# Mutating an antibody Fv against a helix-turn-helix protein

The target is a helix-turn-helix type 11 domain-containing protein from a marine sediment metagenome.

Target sequence: MVTAVGSPVIAVLADLPHILGVGRENAMTGATLAARFGHRSDRAVRLAIRQLIDEGLPVASETTAPAGFFIANTQEEVDTYAKALRARLIEDAKRRRDFLRAAKQVKHPGQLPLI

Starting Fv, numbered sequentially along each chain: VH: QVQLQQSGAELVKPGASVKLSCKASGYTFTSYQMYWVKQRPGQGLEWIGEINPENGRTNFNEKFKSKATLTVDKSSSTAYMQLSSLTSEDSAVYYCTRMGATAYWGQGTLVTVSA VL: DIQMTQSPASLSVSVGETVTITCRASENVGSVLAWYQQKQGKSPQLLVYAASYLADGVPSRFSGSGSGTQYSLKINSLQSEDFGSYYCQHRFRPPITFGGGTKLEIK

Folding the sequences together gives this model.
């Protein structure tokens, strides 16, 4: 059994809430945040953000410039990101429905008998 | 070796301003936030604010927002804090620090405000 | 602002005893909590980050625990060099706040 002292995610978690910008105009990309910790990818940053959201820190993201992650600080910022998340949920639900409709023919895999 | 070397003790009159310095060495200055902390004699620690040395962005404790101004000089790897309109309540030791999973503190600068 | 309530305010104990210092946050701080030791006349030194992880070079007699709003620092088999003040600190969201401190005096 190996006792871990710390992980890349835990090191990021310890610093990230005060490295993140407050407000939409202070968004920082995952790559920029990862570089701060010497990481080649933003995986640890994204995992830490997910955990911070679970713990109640309102970390939002934006894809238009300035793109990236920020701490939401106004109701408008909260509503904008929540609306974006809801739109993704709706699109995923449509995709799931359309996939299941397209896959109806797969429910009869026995059309080609073993002989 | 990471080192934060702070400027020497200050004796100043009420109403004056003072500018404290914190010279960083042994790490990439622009990659880490610089934090400032106040400690009055026999008292605990208070966060004043922080600065991102890469772009000069600051966050402040609301209590200190009109009292402190934070700046950096990238070329000398030096952070500065100016305290304005000094009163006896501003008499304290002031620390610069790089916080996180690894933390480094300056040796502190004593500011004494005396009529 | 998240208030950090630290107890006890002071403690007088003998070498070899076990000490527990507690820190209560007014709301969840997501285990983004640190413990510092400050010896008289010196700068604070990091002991624990992220609630339970020891900083480099910190003796294993120190341990941190807790989650949510309740956190503890434990010192097993107290040594004479452990006297000083101890502070908890959250960094979960601005502003950063510290506990009021615990002064540990060796009897």
């Amino acid at each position: 059994m190996v006792t871990a002292v710390g992980s890349p995610v835990i090191a990021v978690l310890a610093d990230l809430p005060h490295i993140l910008g407050v407000g939409r105009e202070n968004a920082m990309t995952g790559a920029t945040l990862a570089a701060r910790f010497g990481h080649r990818s933003d995986r640890a940053v994204r995992l830490a953000i997910r955990q911070l959201i679970d713990e109640g820190l309102p970390v939002a993201s934006e894809t238009t410039a300035p793109a990236g992650f920020f701490i939401a600080n106004t109701q408008e910022e909260v509503d904008t990101y929540a609306k974006a998340l809801r739109a993704r949920l709706i699109e995923d639900a449509k995709r799931r429905r359309d996939f299941l409709r397209a896959a109806k023919q797969v429910k009869h895999p026995g059309q080609l008998p073993l002989i | 070796q990471v080192q934060l070397q702070q400027s020497g003790a200050e004796l100043v009159k009420p109403g004056a301003s003072v500018k404290l310095s914190c010279k960083a060495s042994g790490y990439t200055f622009t990659s880490y936030q610089m934090y400032w902390v106040k400690q009055r004699p026999g008292q605990g620690l208070e966060w004043i604010g922080e600065i991102n040395p890469e772009n000069g962005r600051t966050n402040f404790n609301e209590k200190f927002k009109s009292k402190a101004t934070l700046t950096v000089d990238k070329s000398s790897s030096t952070a500065y804090m100016q305290l304005s309109s000094l009163t006896s309540e501003d008499s304290a030791v002031y620390y610069c620090t790089r916080m996180g999973a690894t933390a480094y503190w300056g040796q502190g600068t004593l500011v004494t405000v005396s009529a | 602002d998240i208030q950090m309530t630290q107890s006890p305010a002071s403690l007088s104990v003998s070498v070899g005893e076990t000490v527990t210092i507690t820190c209560r946050a007014s709301e969840n701080v997501g285990s983004v909590l640190a413990w510092y030791q400050q010896k008289q006349g010196k700068s604070p030194q990091l002991l624990v980050y992220a609630a339970s992880y020891l900083a480099d070079g910190v003796p294993s007699r120190f341990s941190g625990s807790g989650s949510g709003t309740q956190y503890s620092l434990k010192i097993n088999s107290l040594q004479s060099e452990d006297f000083g003040s101890y502070y908890c600190q959250h960094r979960f969201r601005p502003p950063i706040t510290f506990g009021g401190g615990t002064k540990l005096e060796i009897k």

All structures and outcomes here are computed predictions, and none has been checked by experiment.

## 1. Light 30, 49 and 54

Are light G30L, Y49R and L54F likely to hurt the interaction? Yes, the predicted damage is large, and the starting design remains the reference, our best so far.

Framework residue light Tyr49 rests against target Ile10, a hydrophobic partner that may suit arginine poorly. Light Gly30 only grazes target Leu13 and Glu55, and light Leu54 has no steady contact. The mutant cannot be placed reliably, so the cause stays open.

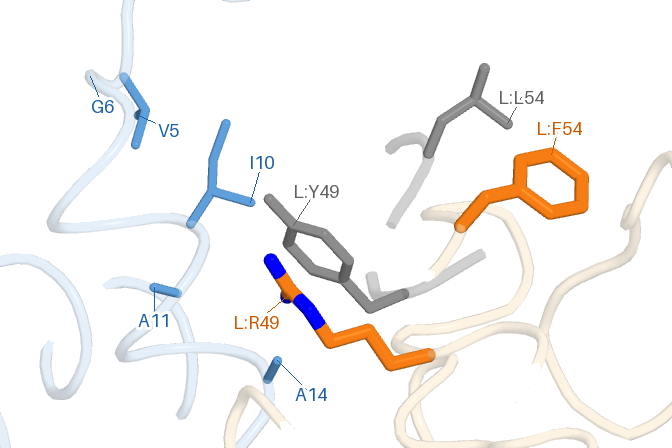
Light Y49R and L54F with target Ile10, Ala11 and Ala14, showing old side chains in gray, new ones in orange and target residues in blue. Only one of the repeated predictions is pictured each time, with dashes for its possible hydrogen bonds; the description keeps to bonds found in a majority of the models.

## 2. Heavy 54, 99 and 100

How do heavy E54M, M99F and G100R change binding? They boost predicted binding, and this mutant becomes the reference.

In CDR-H3, heavy Met99 and Gly100 only brush target Asp15. Now heavy Phe99 covers target Ala14, while heavy Arg100 forms a salt bridge with target Asp15, lies against target Phe37 and hydrogen-bonds to the backbone of target Arg36. Heavy Met54 grazes that arginine, where glutamate had no steady contact. Together these gains seem to outweigh bringing two positive charges close and losing heavy Ala101's contact with target Ala11.

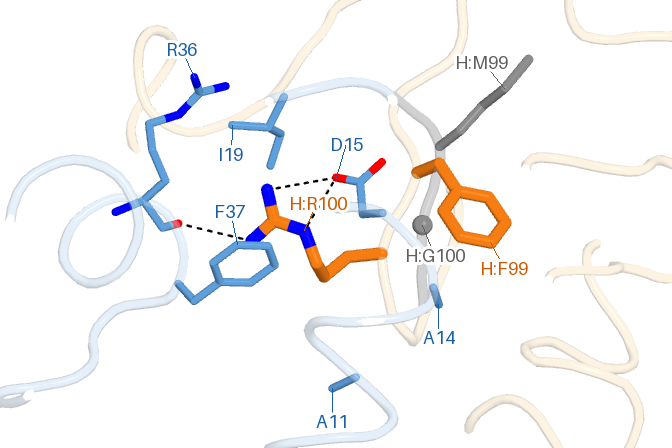
Heavy G100R and M99F with target Ala14, Asp15, Arg36 and Phe37.

## 3. Heavy 31 and light 30

Would ordering heavy S31G with light G30T give us a better binder? No, a far worse one is predicted.

Heavy Ser31 hydrogen-bonds to target Arg36 through its backbone, and light Gly30 skims target Glu55. The mutant has no dependable placement. Removing one glycine and adding another could alter both loops, but the contacts do not settle it.

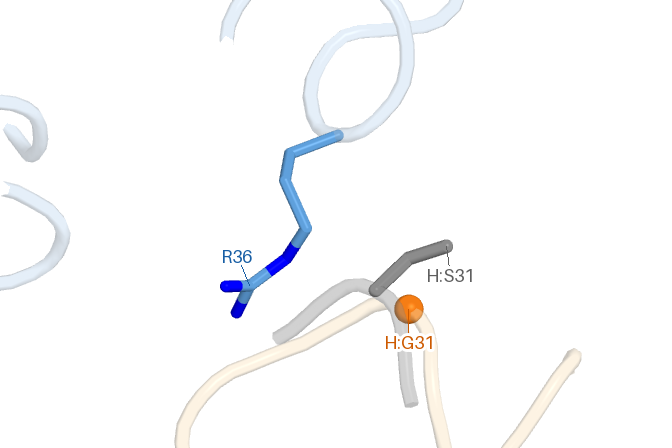
Heavy S31G, laid onto the reference pose, with target Arg36.

## 4. Heavy 57 and light 28

Are heavy R57P and light N28S a help, a hindrance or neither? A large predicted hindrance.

Heavy Arg57 hydrogen-bonds to target Asn26, and light Asn28 to the side chain and backbone of target Glu55. Proline cannot donate a hydrogen bond, and serine has less reach. The pose shifts, leaving heavy Pro57 against target Gly38 and light Ser28 just reaching target Asn26.

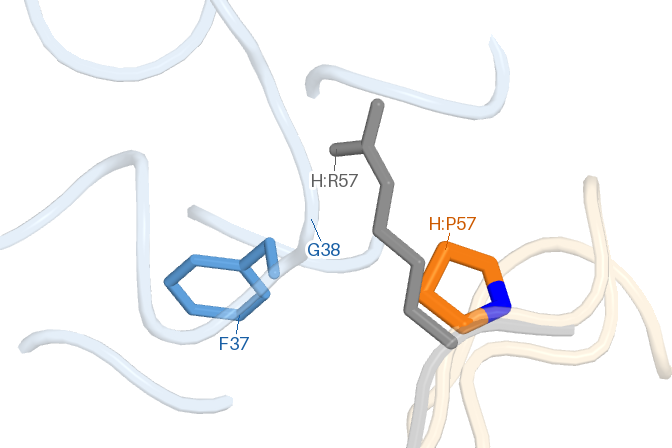
Heavy R57P with target Phe37 and Gly38, the old binder laid onto the new pose.

## 5. Heavy 99, light 53 and 94

Should we expect heavy F99H with light Y53D and P94M to hurt? Yes, predicted binding suffers badly.

The original residues sit against target Ala14 (heavy Phe99), Gly6 and Ile10 (light Tyr53) and His18 (light Pro94). The mutant docks differently: heavy His99 grazes target Asp15, light Asp53 has no steady partner, and light Met94 meets target Arg36. More polar side chains may suit the nonpolar Ile10 and Ala14 patch poorly.

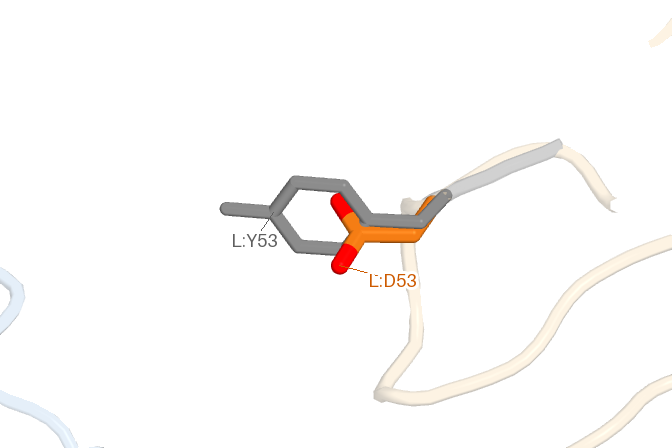
Light Y53D, the old binder laid onto the new pose, with no target residue close enough to draw.

## 6. Heavy 57 and 59, light 49

What do heavy R57W and N59R with light Y49R do to binding? They sharply erode predicted binding.

Heavy Arg57 engages target Asn26, while heavy Asn59 lightly touches target His18, and light Tyr49 skims target Gly6, Ile10 and Ala14. No reliable complex emerges, as in the earlier mutant with light Y49R. That mutation is suspect, but never tested alone.

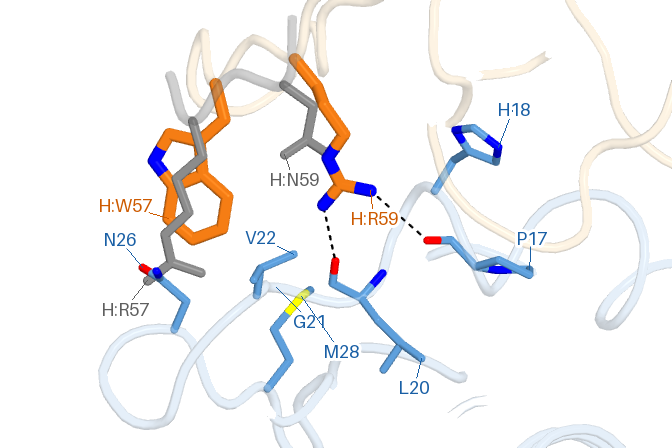
Heavy R57W and N59R with target His18, Asn26 and Met28.

## 7. Heavy 33

Would heavy Q33N make a better binder? No, it is predicted to be far worse.

Heavy Gln33, in CDR-H1, nestles against target His18 and Ile19 and hydrogen-bonds to the His18 backbone and to target Arg36. Asparagine keeps the amide but is one methylene shorter, and it merely grazes target Asp15 in a different pose. Reach apparently matters here.

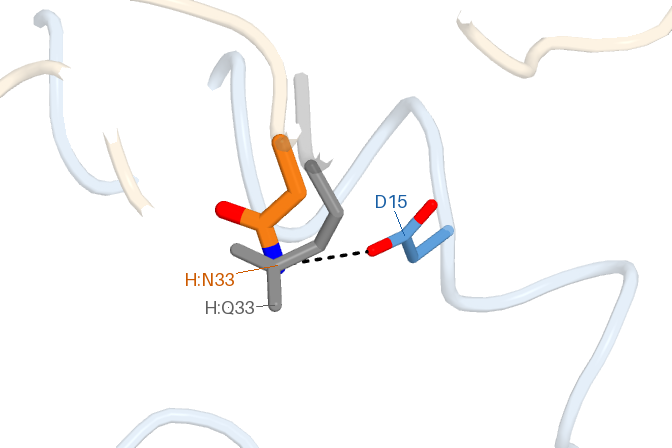
Heavy Q33N with target Asp15, the old binder laid onto the new pose.

## 8. Heavy 52 and 101

What is your verdict on heavy N52D with A101M? A predicted help, and both carry into the new reference.

Heavy Asn52 hydrogen-bonds to target Arg36; aspartate, similar in shape but charged, forms a salt bridge instead. Heavy Met101 reaches target Ala11, with which alanine no longer had steady contact. Either gain may offset the lost contacts of heavy Ser31 with target Arg36 and heavy Arg57 with target Asn26.

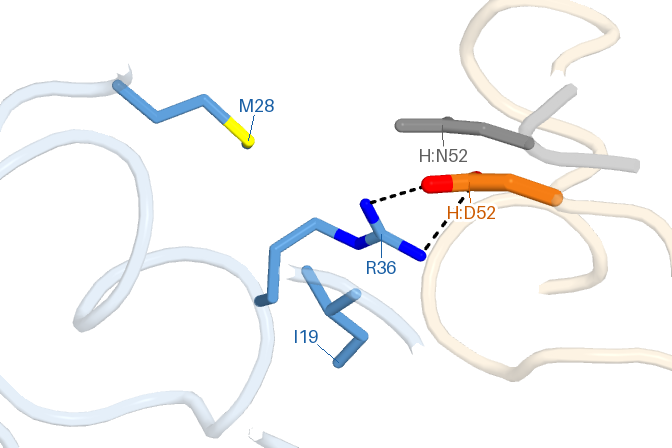
Heavy N52D with target Ile19, Met28 and Arg36.

## 9. Light 50

Is light A50L likely to hurt the interaction? No, it should actually help, and this predicted gain makes it the reference.

Light Ala50, in CDR-L2, hardly reaches target Ile10. Leucine fits against target Ile10, Leu13 and Ala14, probably burying more of this helical hydrophobic surface. Light Val32 gives up target Ala14, while heavy Arg57 regains target Asn26.

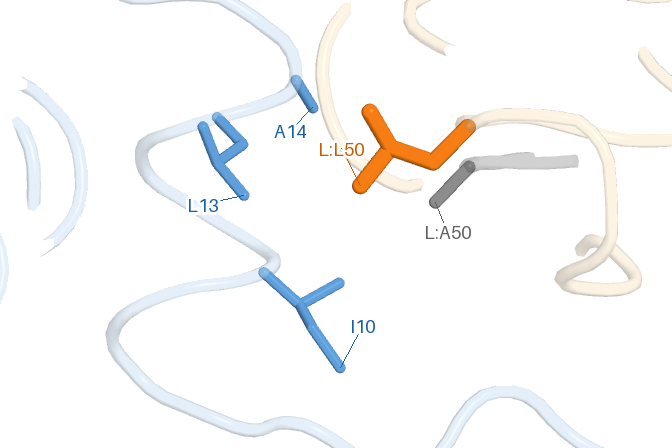
Light A50L with target Ile10, Leu13 and Ala14.

## 10. Heavy 52 and light 91

How do heavy D52G and light R91M affect binding? Predicted binding falls steeply.

Heavy Asp52 pairs with target Arg36, and light Arg91 with target Asp15. Neither replacement carries a charge, so neither salt bridge can survive, which may explain why the mutant finds no reliable pose.

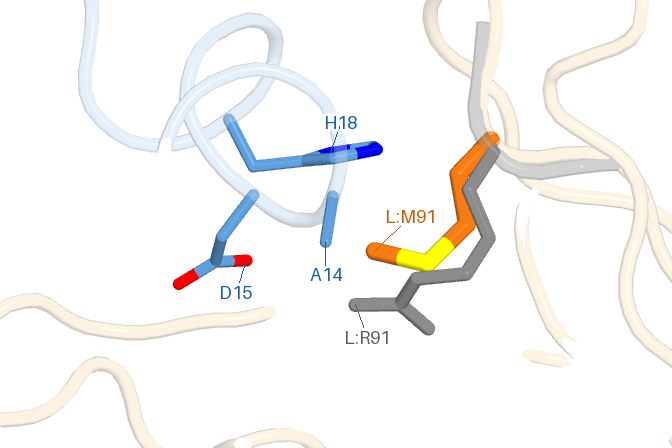
Light R91M, laid onto the reference pose, with target Ala14, Asp15 and His18.

## 11. Light 53, 54 and 93

Would ordering light Y53G, L54F and R93V improve our binder? No, the prediction is far worse.

Light Gly53 loses tyrosine's contact with target Ile10. Light 54 still has no steady partner, and light Val93 leans on target Leu57 as arginine did. Elsewhere, heavy Met101 gains target Ile10, but heavy Phe99 loses target Ala14. The missing tyrosine ring is a plausible cause, though not an isolated one.

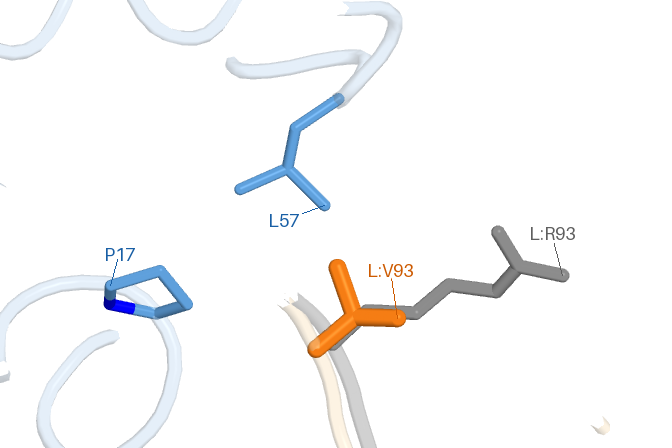
Light R93V with target Pro17 and Leu57.

## 12. Light 53 and 92

Do light Y53N and F92Y help, hinder or do neither? They are a major predicted hindrance.

Light Asn53 also lets go of target Ile10. Light Phe92 lies against target Leu52, Glu55, Gly56 and Leu57; tyrosine adds hydrogen bonds to the backbone of Glu55, Gly56 and Leu57 but loses Leu52. Heavy Arg57's hydrogen bonds to target Asn26 disappear too. New hydrogen bonds do not guarantee a better interface.

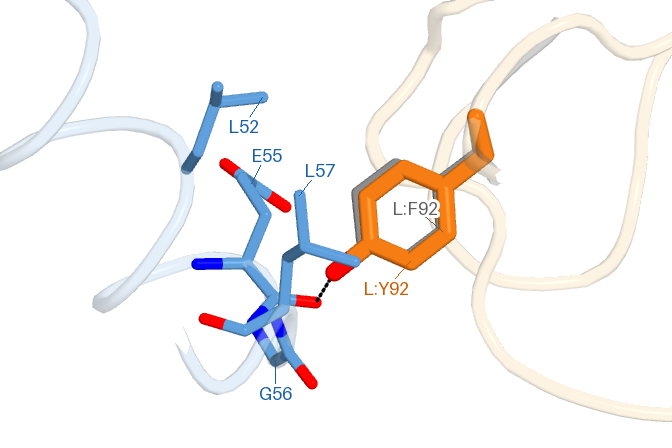
Light F92Y with target Leu52, Glu55, Gly56 and Leu57.

## 13. Heavy 35 and 57, light 96

Are heavy Y35T and R57S with light I96V likely to hurt? Yes, they probably weaken predicted binding.

Every side chain shrinks. Heavy Thr35 loses tyrosine's hydrogen bond to target Asp15 and its contact with target His18. Heavy Ser57 no longer reaches target Asn26, and light Val96 only skims target His18, where isoleucine sat snugly. The smaller residues seem to leave the histidine less well enclosed.

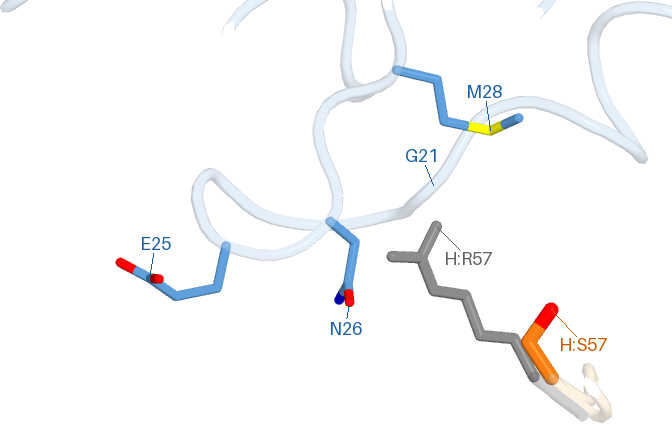
Heavy R57S with target Gly21, Glu25, Asn26 and Met28.

## 14. Light 91

How does light R91H change binding? It erodes predicted binding.

Light His91, in CDR-L3, keeps the backbone hydrogen bond to target His18, rests against that residue and bonds to the backbone of target Ala14. But histidine is shorter than arginine and mostly neutral, and the salt bridge to target Asp15 disappears. That likely explains the loss, and fits the earlier mutant with methionine here.

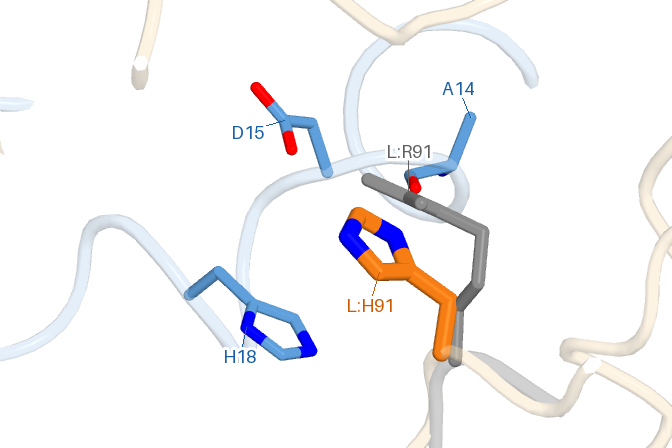
Light R91H with target Ala14, Asp15 and His18.

## 15. Heavy 31 and 52

Would heavy S31D with D52E give us a better binder? No, a much worse one is predicted.

Heavy Ser31 brushes target Arg36, and heavy Asp52 forms a salt bridge with it. Neither new acidic residue makes steady contact. The pose shifts, and heavy Gln33 no longer nestles against target His18 and Ile19. Glutamate may be too long, or the neighboring acids may repel each other.

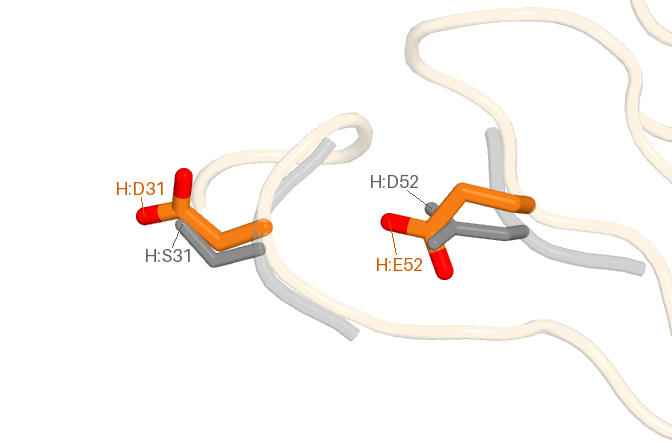
Heavy D52E and S31D, the old binder laid onto the new pose, with no target residue close enough to draw.

## 16. Heavy 32

Is heavy Y32F a help, a hindrance or neither? Neither, really: predicted binding is about the same, and the reference stays.

Both rings merely graze target Arg36, so the hydroxyl appears to contribute little.

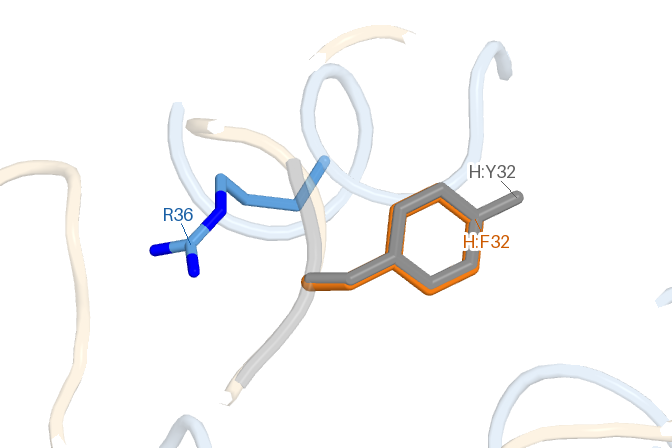
Heavy Y32F with target Arg36.

## What this target wants

The best design is mutant 9, carrying heavy N52D, E54M, M99F, G100R and A101M with light A50L. Its interface is confidently modelled, and its predicted binding is far better than the start's.

Final sequence: VH: QVQLQQSGAELVKPGASVKLSCKASGYTFTSYQMYWVKQRPGQGLEWIGEIDPMNGRTNFNEKFKSKATLTVDKSSSTAYMQLSSLTSEDSAVYYCTRFRMTAYWGQGTLVTVSA VL: DIQMTQSPASLSVSVGETVTITCRASENVGSVLAWYQQKQGKSPQLLVYLASYLADGVPSRFSGSGSGTQYSLKINSLQSEDFGSYYCQHRFRPPITFGGGTKLEIK

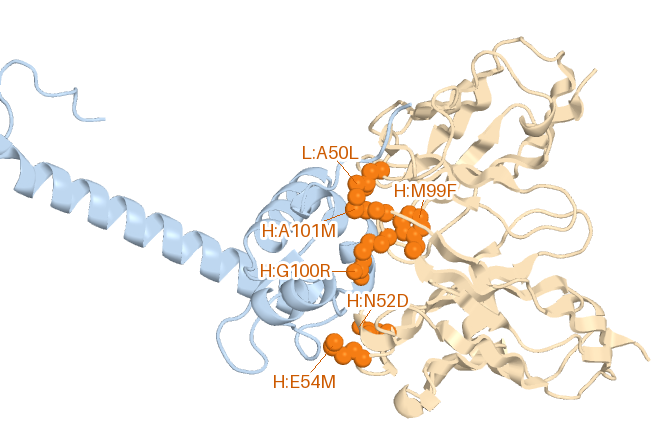
The final complex, with the target pale blue, the binder pale orange and side chains that differ from the start as orange spheres.

The predictions favor opposite charges placed at the right distance: arginines at light 91 and heavy 100 for target Asp15, and aspartate at heavy 52 for target Arg36. They favor substantial hydrophobic or aromatic side chains over target Ile10, Ala11, Leu13 and Ala14, supplied by light Leu50 and Tyr53 and heavy Phe99 and Met101.

They also favor keeping target His18 enclosed by heavy Gln33, Tyr35 and Glu50 and light Pro94 and Ile96. At the edges, heavy Arg57 meets target Asn26, while light Asn28 and Phe92 hold the region around target Glu55.

The clearest mutations to avoid, each tested alone, are shortening heavy Gln33 to asparagine and swapping light Arg91 for histidine. With less certainty, since other mutations came along, the predictions disfavor small or polar residues at light 53, arginine at light 49, and replacing heavy Asp52 or Arg57.